Scientist: The target is an aphid non-specific serine/threonine protein kinase, possibly just one domain: MSGDDRRQSSCCRRVVFDRVLGKGTFSTVYKALVEPDGVRIALKIVHLQDITADHKTLLDCLNEINNLKKLNHPNIIRCLWWDYVDSELKIGLELATGGDLRRIIREHYDNFCLIDEPIIWSCAVQLSSALYHMYESRIMHRDIKPANIFVYGLDEEKHSMYERWKRVKIKLGDFGFSKVITDGQDMMCRSVLGSPLYMSPERMLHQKYYFDSDIWSMACVIYELVALQAPFHLNTLDMNLMTKRIINGFYPPIPSDSYSIKITKFIDSCIIVNHKFRPKISYVLRQARRGLAESRNHVL

The starting minibinder has 71 residues: MAVSLEEIGRELRGVFERAMKMLEEQRRRYDDAGDLDDPDDRDNLDRVFFQFYLRIYLRLFFRNLRRRLRR

Predicted starting complex, target first:
């Protein structure tokens, strides 16, 4: 029996709730078991009764389902099935046993330790590969941040970071803000959605923006893996100052004596205020692959 | 390989000095930009950038120290 039968959602199964993994304003995500198959999933339940006066959240959820169904890539979370029962929209997603990159970053921050450079390059390759596939599929994510990048295969029983991460896959998820672009030569968007901390300058200014806005956001994530802090982080919430920093590109460069100059240059080449000077995703992916290969030659 | 408390103290002073040097380099950049005339904004940036460099250099220092103490 192929794994594809598990993704065919022609008949809803009995789902046994285990525990809450997270809560949003209109949704709850549970760890759950699908009984006939014994598959553990992340079950997102959207409580439509709380949003009947505002259809935007329903449209965002349907948009998430539609975009996830168009994408088939090892670094993009799969929608296994969905159902609408008893005024609730239920979305079965792959279960991330390692949580998300926000958790990983917080753990290293709290333990006062750094993430090894080959692991960071591995994440850069995986995210760039996902973005390359999304570009080819004419889909923009528009909300790339550590909380939306899920970790699979982390071996928490091992002591060395290499052994813990040896089999890790990271997967981009939470496509509620994503948009399909019907003109593949002009991936333009105008709406301002997403998390301000990872927004490109053109989005903060309510300007037209293109796929290279996702490249900026991805680079902010890679920066955060290195620095354990977002490039435009502020100790206290101050949206005016954050905006000024983003539109002027005022982030602290990663010191060249902390990590290799190569990863510093990779990040800095993407966090460029003028979007026209940002590299294409194909170039970004090639540079990430070269960085990973070089980081492994002398460590392994 | 064991390390002396004097060597640790010297290395910690170096961490603070390096973080301040990095802040001074970045302060010239945003002082020159002109968009940040508000003293509270400049003070906020000074704190954020200094804390950033201090934390990254301290993490490097402790990683090196842990390796030396395990030897």
């Amino acid at each position: 029996m192929s794994g594809d039968d598990r993704r065919q959602s022609s008949c809803c199964r009995r789902v046994v709730f285990d525990r809450v993994l997270g809560k949003g304003t209109f949704s709850t995500v549970y760890k759950a078991l699908v009984e006939p198959d014994g598959v553990r999933i992340a079950l997102k339940i959207v409580h439509l009764q709380d949003i009947t006066a505002d259809h935007k959240t329903l449209l965002d959820c349907l948009n998430e389902i539609n975009n996830l169904k168009k994408l088939n890539h090892p670094n993009i979370i799969r929608c296994l099935w969905w159902d609408y029962v008893d005024s609730e929209l239920k979305i079965g997603l792959e279960l991330a046993t390692g949580g998300d990159l926000r958790r990983i970053i917080r753990e290293h921050y709290d333990n006062f330790c750094l993430i090894d450079e080959p692991i960071i390059w591995s994440c850069a390759v995986q995210l760039s590969s996902a973005l390359y596939h999304m570009y080819e599929s004419r889909i923009m994510h528009r909300d790339i941040k550590p909380a939306n990048i899920f970790v699979y295969g982390l071996d928490e029983e091992k002591h060395s970071m290499y052994e813990r991460w040896k089999r890790v896959k990271i997967k981009l998820g939470d496509f509620g803000f994503s948009k399909v672009i019907t003109d593949g030569q002009d991936m333009m968007c105008r709406s301002v959605l997403g998390s301000p901390l990872y927004m490109s300058p053109e989005r903060m200014l309510h300007q037209k923006y293109y796929f290279d806005s996702d490249i900026w956001s991805m680079a902010c994530v890679i920066y955060e893996l290195v620095a354990l802090q977002a490039p435009f982080h502020l100790n206290t919430l101050d949206m005016n100052l954050m905006t000024k920093r983003i539109i002027n590109g005022f982030y602290p460069p990663i010191p060249s004596d902390s990590y290799s100059i190569k990863i510093t240059k990779f990040i800095d080449s993407c966090i460029i205020v003028n979007h026209k000077f940002r590299p294409k995703i194909s170039y970004v992916l090639r540079q990430a692959r070269r960085g990973l290969a070089e980081s492994r030659n002398h460590v392994l | 390989m064991a390390v002396s408390l004097e060597e640790i103290g010297r290395e910690l002073r170096g961490v603070f000095e390096r973080a301040m040097k990095m802040l001074e380099e970045q302060r010239r950049r945003y002082d020159d930009a002109g968009d940040l005339d508000d003293p509270d904004d400049r003070d906020n940036l000074d704190r954020v950038f200094f804390q950033f460099y201090l934390r990254i250099y301290l993490r490097l220092f402790f990683r090196n120290l842990r390796r030396r103490l395990r030897r």

Where do they meet?

Colleague: Mostly along the binder's second helix, which runs from target L241 and N235, past P252 and P255, to Y109, F112 and L114. The first helix and connecting loop lie against target F250. All structures and binding effects here are computed, not measured.

Scientist: With that design as the reference, what does L36I/F49Y/Y53F do?

Colleague: It gives a predicted gain and becomes the reference. In the loop, I36 adds contact with target L241. On the second helix, Y49 retains the ring packing and adds hydrogen bonds to the target backbone at F250 and Y251. F53 gives up a backbone hydrogen bond to target P253 but still rests on the prolines. No single edit can be credited.

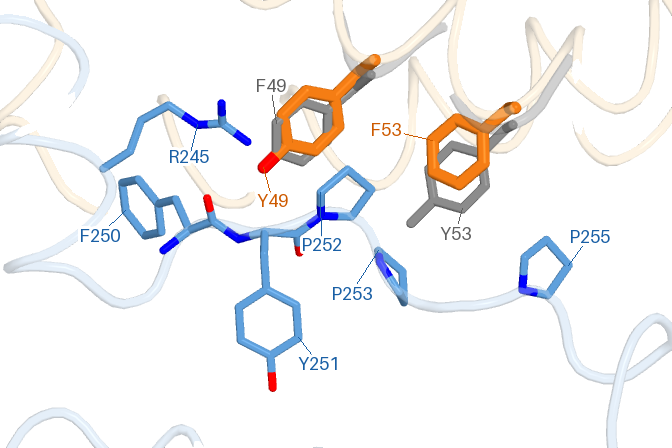
F49Y/Y53F near target F250, Y251, P252 and P253, with old side chains gray, new ones orange and target residues blue. Each close-up shows one of several predicted models, with close polar atoms joined by dashes; only those that persist from model to model count as bonds in the text.

Scientist: What about D41E/F62M, both on the second helix?

Colleague: Computed binding goes down. E41 keeps the salt bridge to target K244 and remains near the like charge of D238, while M62 still touches target F112. Some packing is lost elsewhere, but the edited residues' contacts don't explain the result.

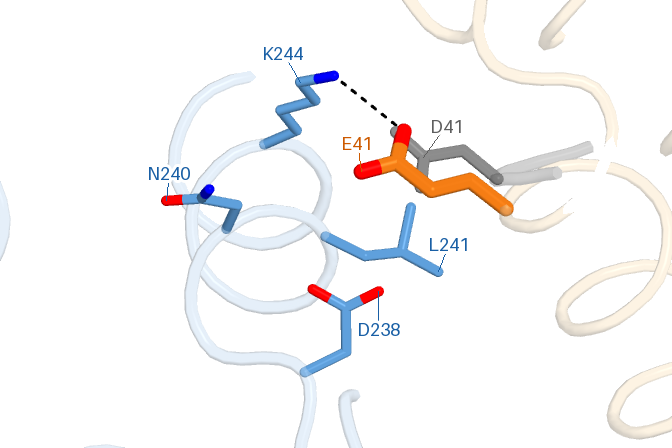
D41E beside target D238, L241 and K244.

Scientist: And I56Q, midway along that helix?

Colleague: It scores below the reference. Either side chain touches target P255, though binder F53 loses its contact there. A polar amide probably suits this largely nonpolar spot less well.

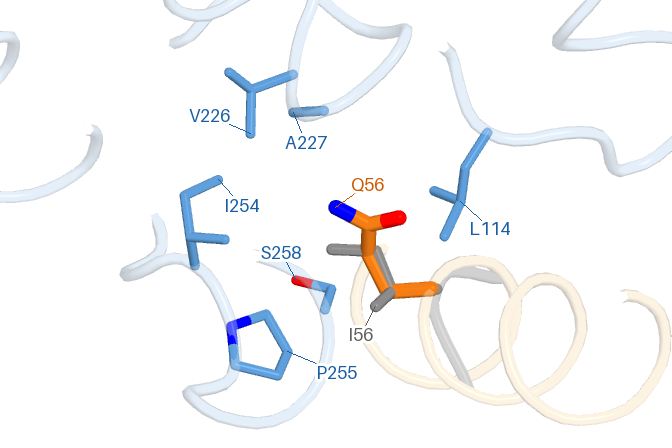
I56Q with target A227, I254 and P255.

Scientist: How does I36P fare in the loop?

Colleague: It scores about level, so I36 stays. Proline gives up packing against target L241, K244 and F250, while hydrogen bonds appear elsewhere. Either that packing matters little or the new bonds compensate.

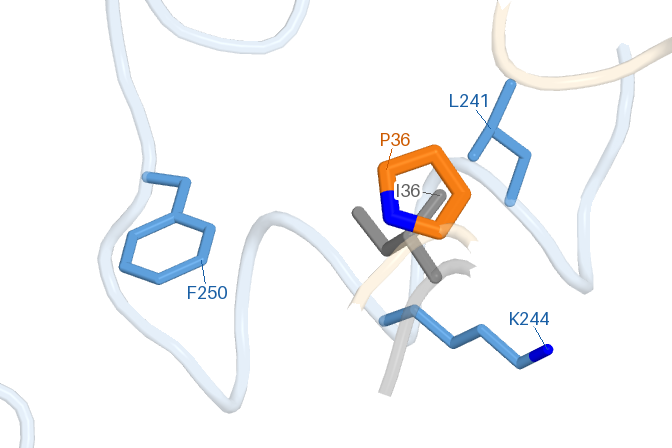
I36P near target L241, K244 and F250.

Scientist: What happens with Y49D/F52M/R55M?

Colleague: A large predicted loss, and the binder can no longer be placed reliably. In the reference, Y49 and F52 set their rings against target P252, and R55 hydrogen-bonds to target Y109. Replacing all three plausibly strips the second helix of its anchors, though their shares can't be separated.

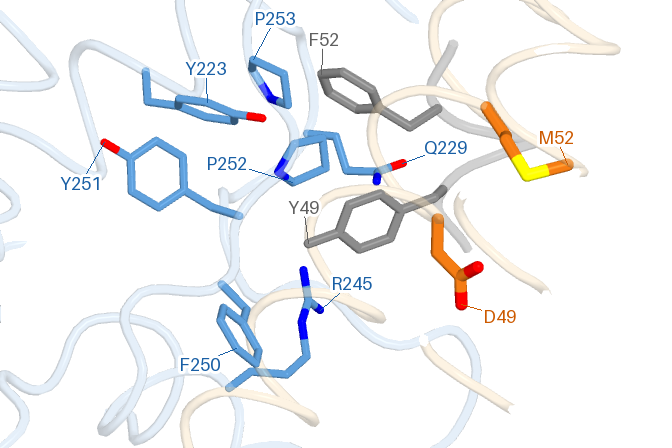
Y49D/F52M laid onto the earlier design's pose, near target Y223, Y251 and P252.

Scientist: And V48D, on the same helix?

Colleague: Computed binding goes up, making this the reference. Valine lay against target H233 and L234, whereas aspartate hydrogen-bonds to both the backbone and side chain of N235. This target loop apparently offers donors that suit a carboxylate. Binder Y49 also gains a hydrogen bond to target R245.

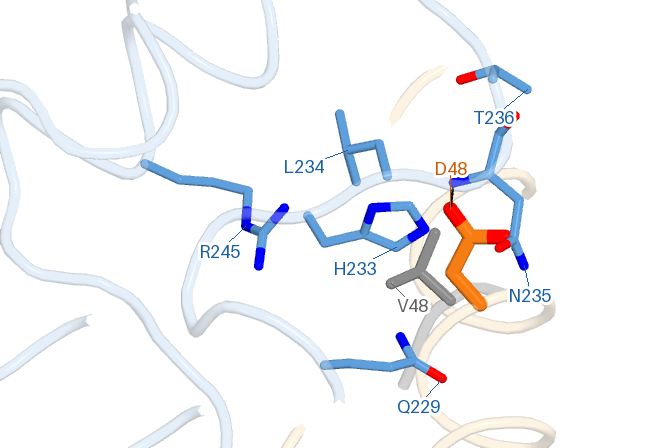
V48D beside target H233, L234, N235 and R245.

Scientist: What does D48L/L60G do?

Colleague: It scores far below the reference. L48 trades the bonds to target N235 for packing like valine's. Farther along the helix, L60 lay against target D257 and S258, but glycine hardly reaches the surface and may also weaken the helix. Both edits could contribute.

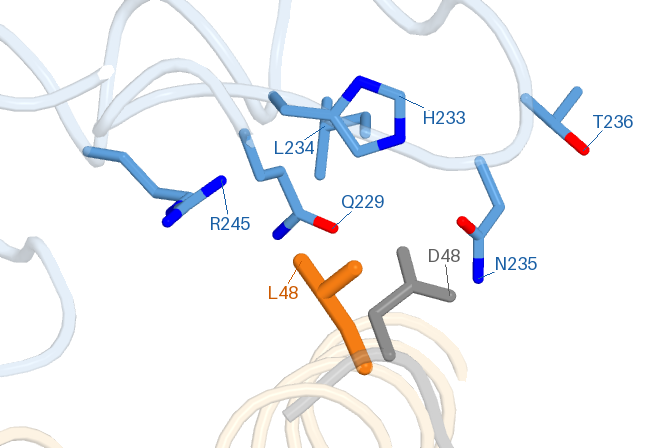
D48L with target H233, L234 and N235.

Scientist: How about I56F/R59Y?

Colleague: Computed binding is essentially unchanged, and the reference stays. F56 reaches beyond target P255 to residues including A227, I254 and Y259. A turn away, Y59 keeps most of arginine's packing but loses its hydrogen bond to the target backbone at A227. The two effects might cancel.

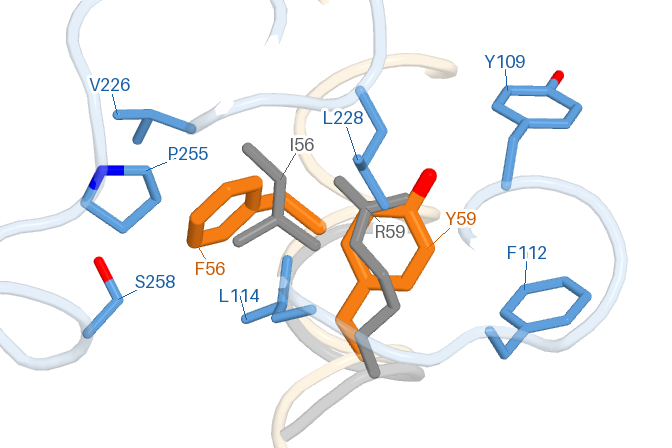
I56F/R59Y among target F112, L114, L228 and P255.

Scientist: And R55W/L60I?

Colleague: That pair is computed to be unfavorable. W55 still touches target F112 but loses arginine's packing and hydrogen bonds with Y109. I60 keeps leucine's partners, so position 55 is the likelier cause, although it isn't isolated.

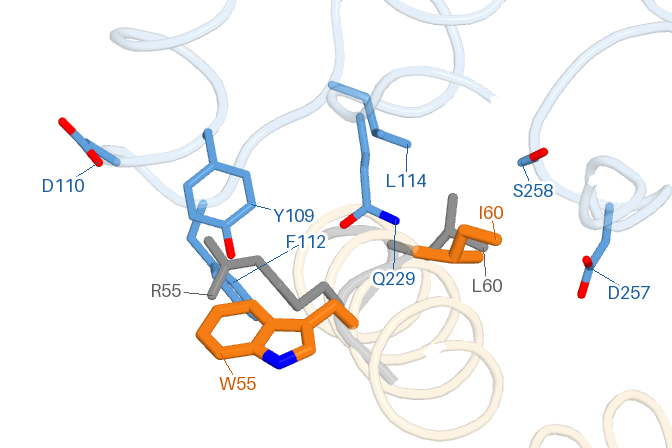
R55W/L60I near target Y109, F112, D257 and S258.

Scientist: What comes of Y30E/I56V/L58S?

Colleague: Computed binding drops steeply, leaving no dependable model of the complex. Y30, on the first helix, covered target F250, while I56 and L58 met target P255 and F112. Smaller or more polar replacements probably weaken these separate patches at once.

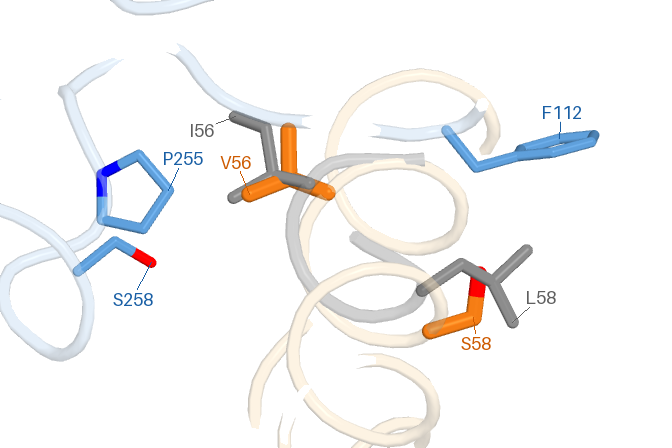
I56V/L58S with target F112, P255 and S258.

Scientist: What about F52W alone?

Colleague: It brings a large predicted loss. Phenylalanine fitted among target Y223, A227, Q229 and P252. Tryptophan gains a backbone hydrogen bond to A227 and touches P255, but leaves Y223 and P252, and the binder shifts. The larger ring seems too bulky for this space.

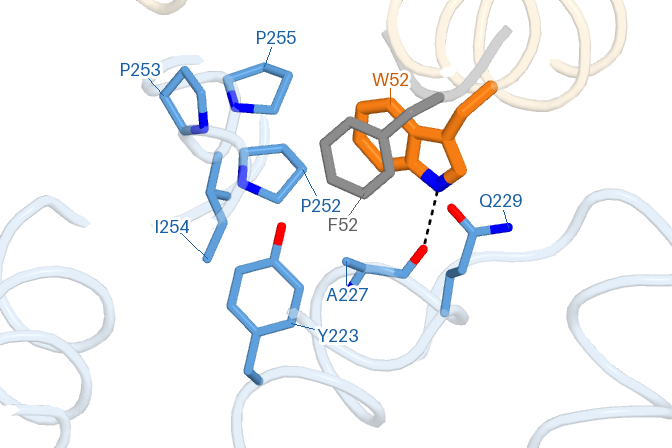
F52W among target Y223, A227, Q229 and P252.

Scientist: And N44Q/I56F?

Colleague: This variant scores above the reference and replaces it. Early in the second helix, N44 only grazed target T236, whereas the longer glutamine hydrogen-bonds to its backbone. F56 extends from target P255 to A227, I254, S258 and Y259, apparently filling space that isoleucine left open. Either edit, or both, may be responsible.

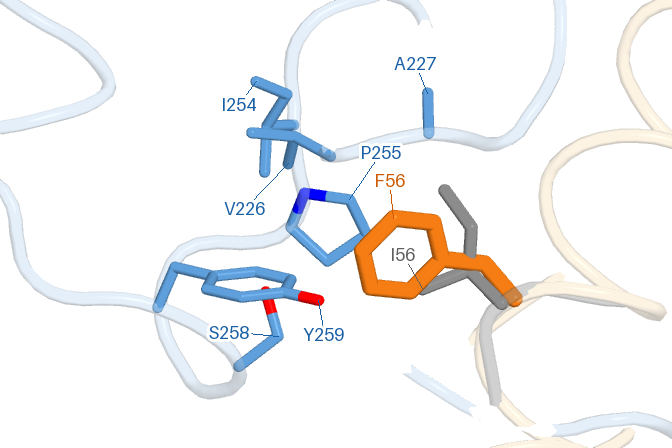
I56F with target A227, I254, P255, S258 and Y259.

Scientist: How does Y30I/F56Q compare?

Colleague: It scores below the new reference. I30 only brushes target F250, and Q56 keeps A227 and P255 but loses the ring's other target partners. Reduced packing is a likely explanation.

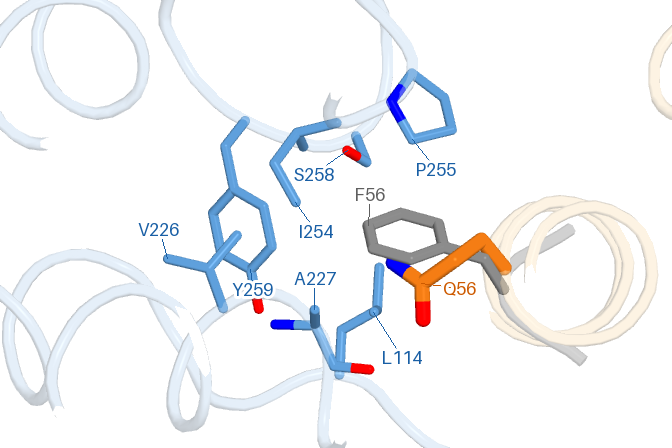
F56Q near target A227, I254, P255 and Y259.

Scientist: What does F56W do?

Colleague: Computed binding goes down. Tryptophan gains target L114 and a hydrogen bond to D257, but loses A227 and S258. Backbone hydrogen bonds from the binder's loop also disappear. Shape seems to matter more here than added size.

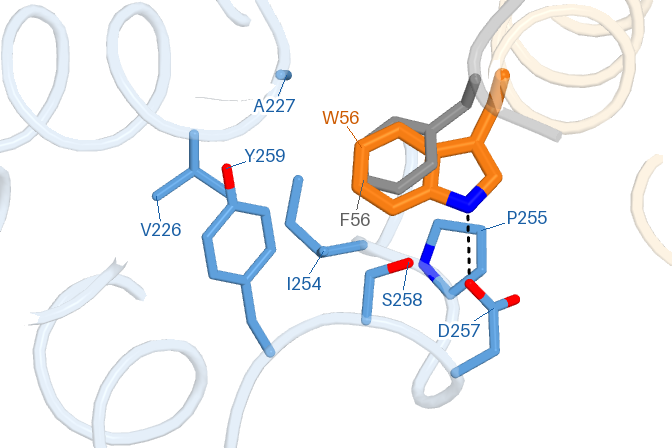
F56W beside target A227, P255, D257 and S258.

Scientist: And Y30I/R59T?

Colleague: It scores roughly even and isn't carried forward. This time I30 does rest on target F250. T59 keeps target F112 and L114 and adds C113, while losing L228 and the bond to A227. Neither original side chain appears essential.

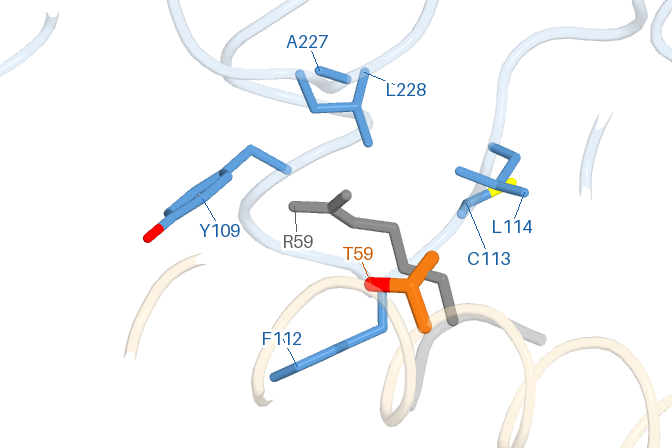
R59T with target F112, C113, L114, A227 and L228.

Scientist: What about F56Q/R71Q?

Colleague: That is a predicted loss. Of the ring's target partners, Q56 retains only P255. Position 71, at the binder's tail, makes no lasting contact either way, which points to position 56 and agrees with the other glutamine variants there.

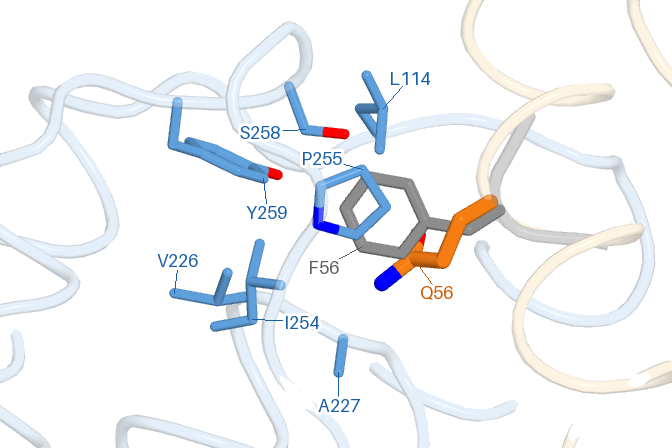
F56Q among target I254, P255, S258 and Y259.

Scientist: How does L60K fare?

Colleague: It is computed to be strongly unfavorable. Leucine rested on target S258, while lysine forms a salt bridge and a backbone hydrogen bond with D257. Meanwhile, the binder's loop loses contacts with target K244 and N248. Stripping water from the charges may cost more than pairing them returns, but the contacts don't explain so large a loss.

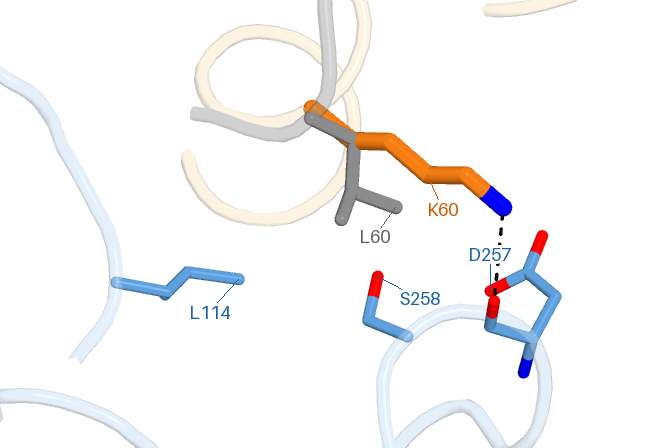
L60K near target L114, D257 and S258.

Scientist: Which design comes out best overall?

Colleague: The one carrying L36I/N44Q/V48D/F49Y/Y53F/I56F. It scores far above the start, with a confidently predicted interface: MAVSLEEIGRELRGVFERAMKMLEEQRRRYDDAGDIDDPDDRDQLDRDYFQFFLRFYLRLFFRNLRRRLRR

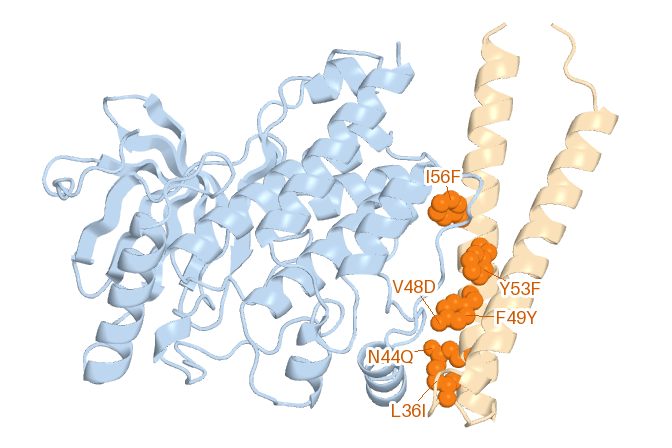
The whole final complex, with the target pale blue, the binder pale orange and side chains that differ from the start as orange spheres.

Scientist: So what does this target want from a binder?

Colleague: The predictions favor a helix with an aromatic face, formed by binder Y49, F52, F53 and F56, against the target's proline-rich stretch from F250 to P255. Phenylalanine is preferred to tryptophan at both 52 and 56, and glutamine at 56 consistently accompanies a predicted loss.

On one side of that core, they favor hydrogen-bonding partners for target N235 and T236: aspartate at binder position 48, supported by a single edit, and glutamine at 44, supported only in combination. On the other, they favor keeping R55 against target Y109, with nonpolar packing on F112. Binder positions 30, 36 and 59 look more tolerant.

They argue against lysine at 60, against making several packing residues smaller or more polar together, and against trusting an added polar contact on its own. F52W, F56W and L60K each gain one, and each lowers computed binding.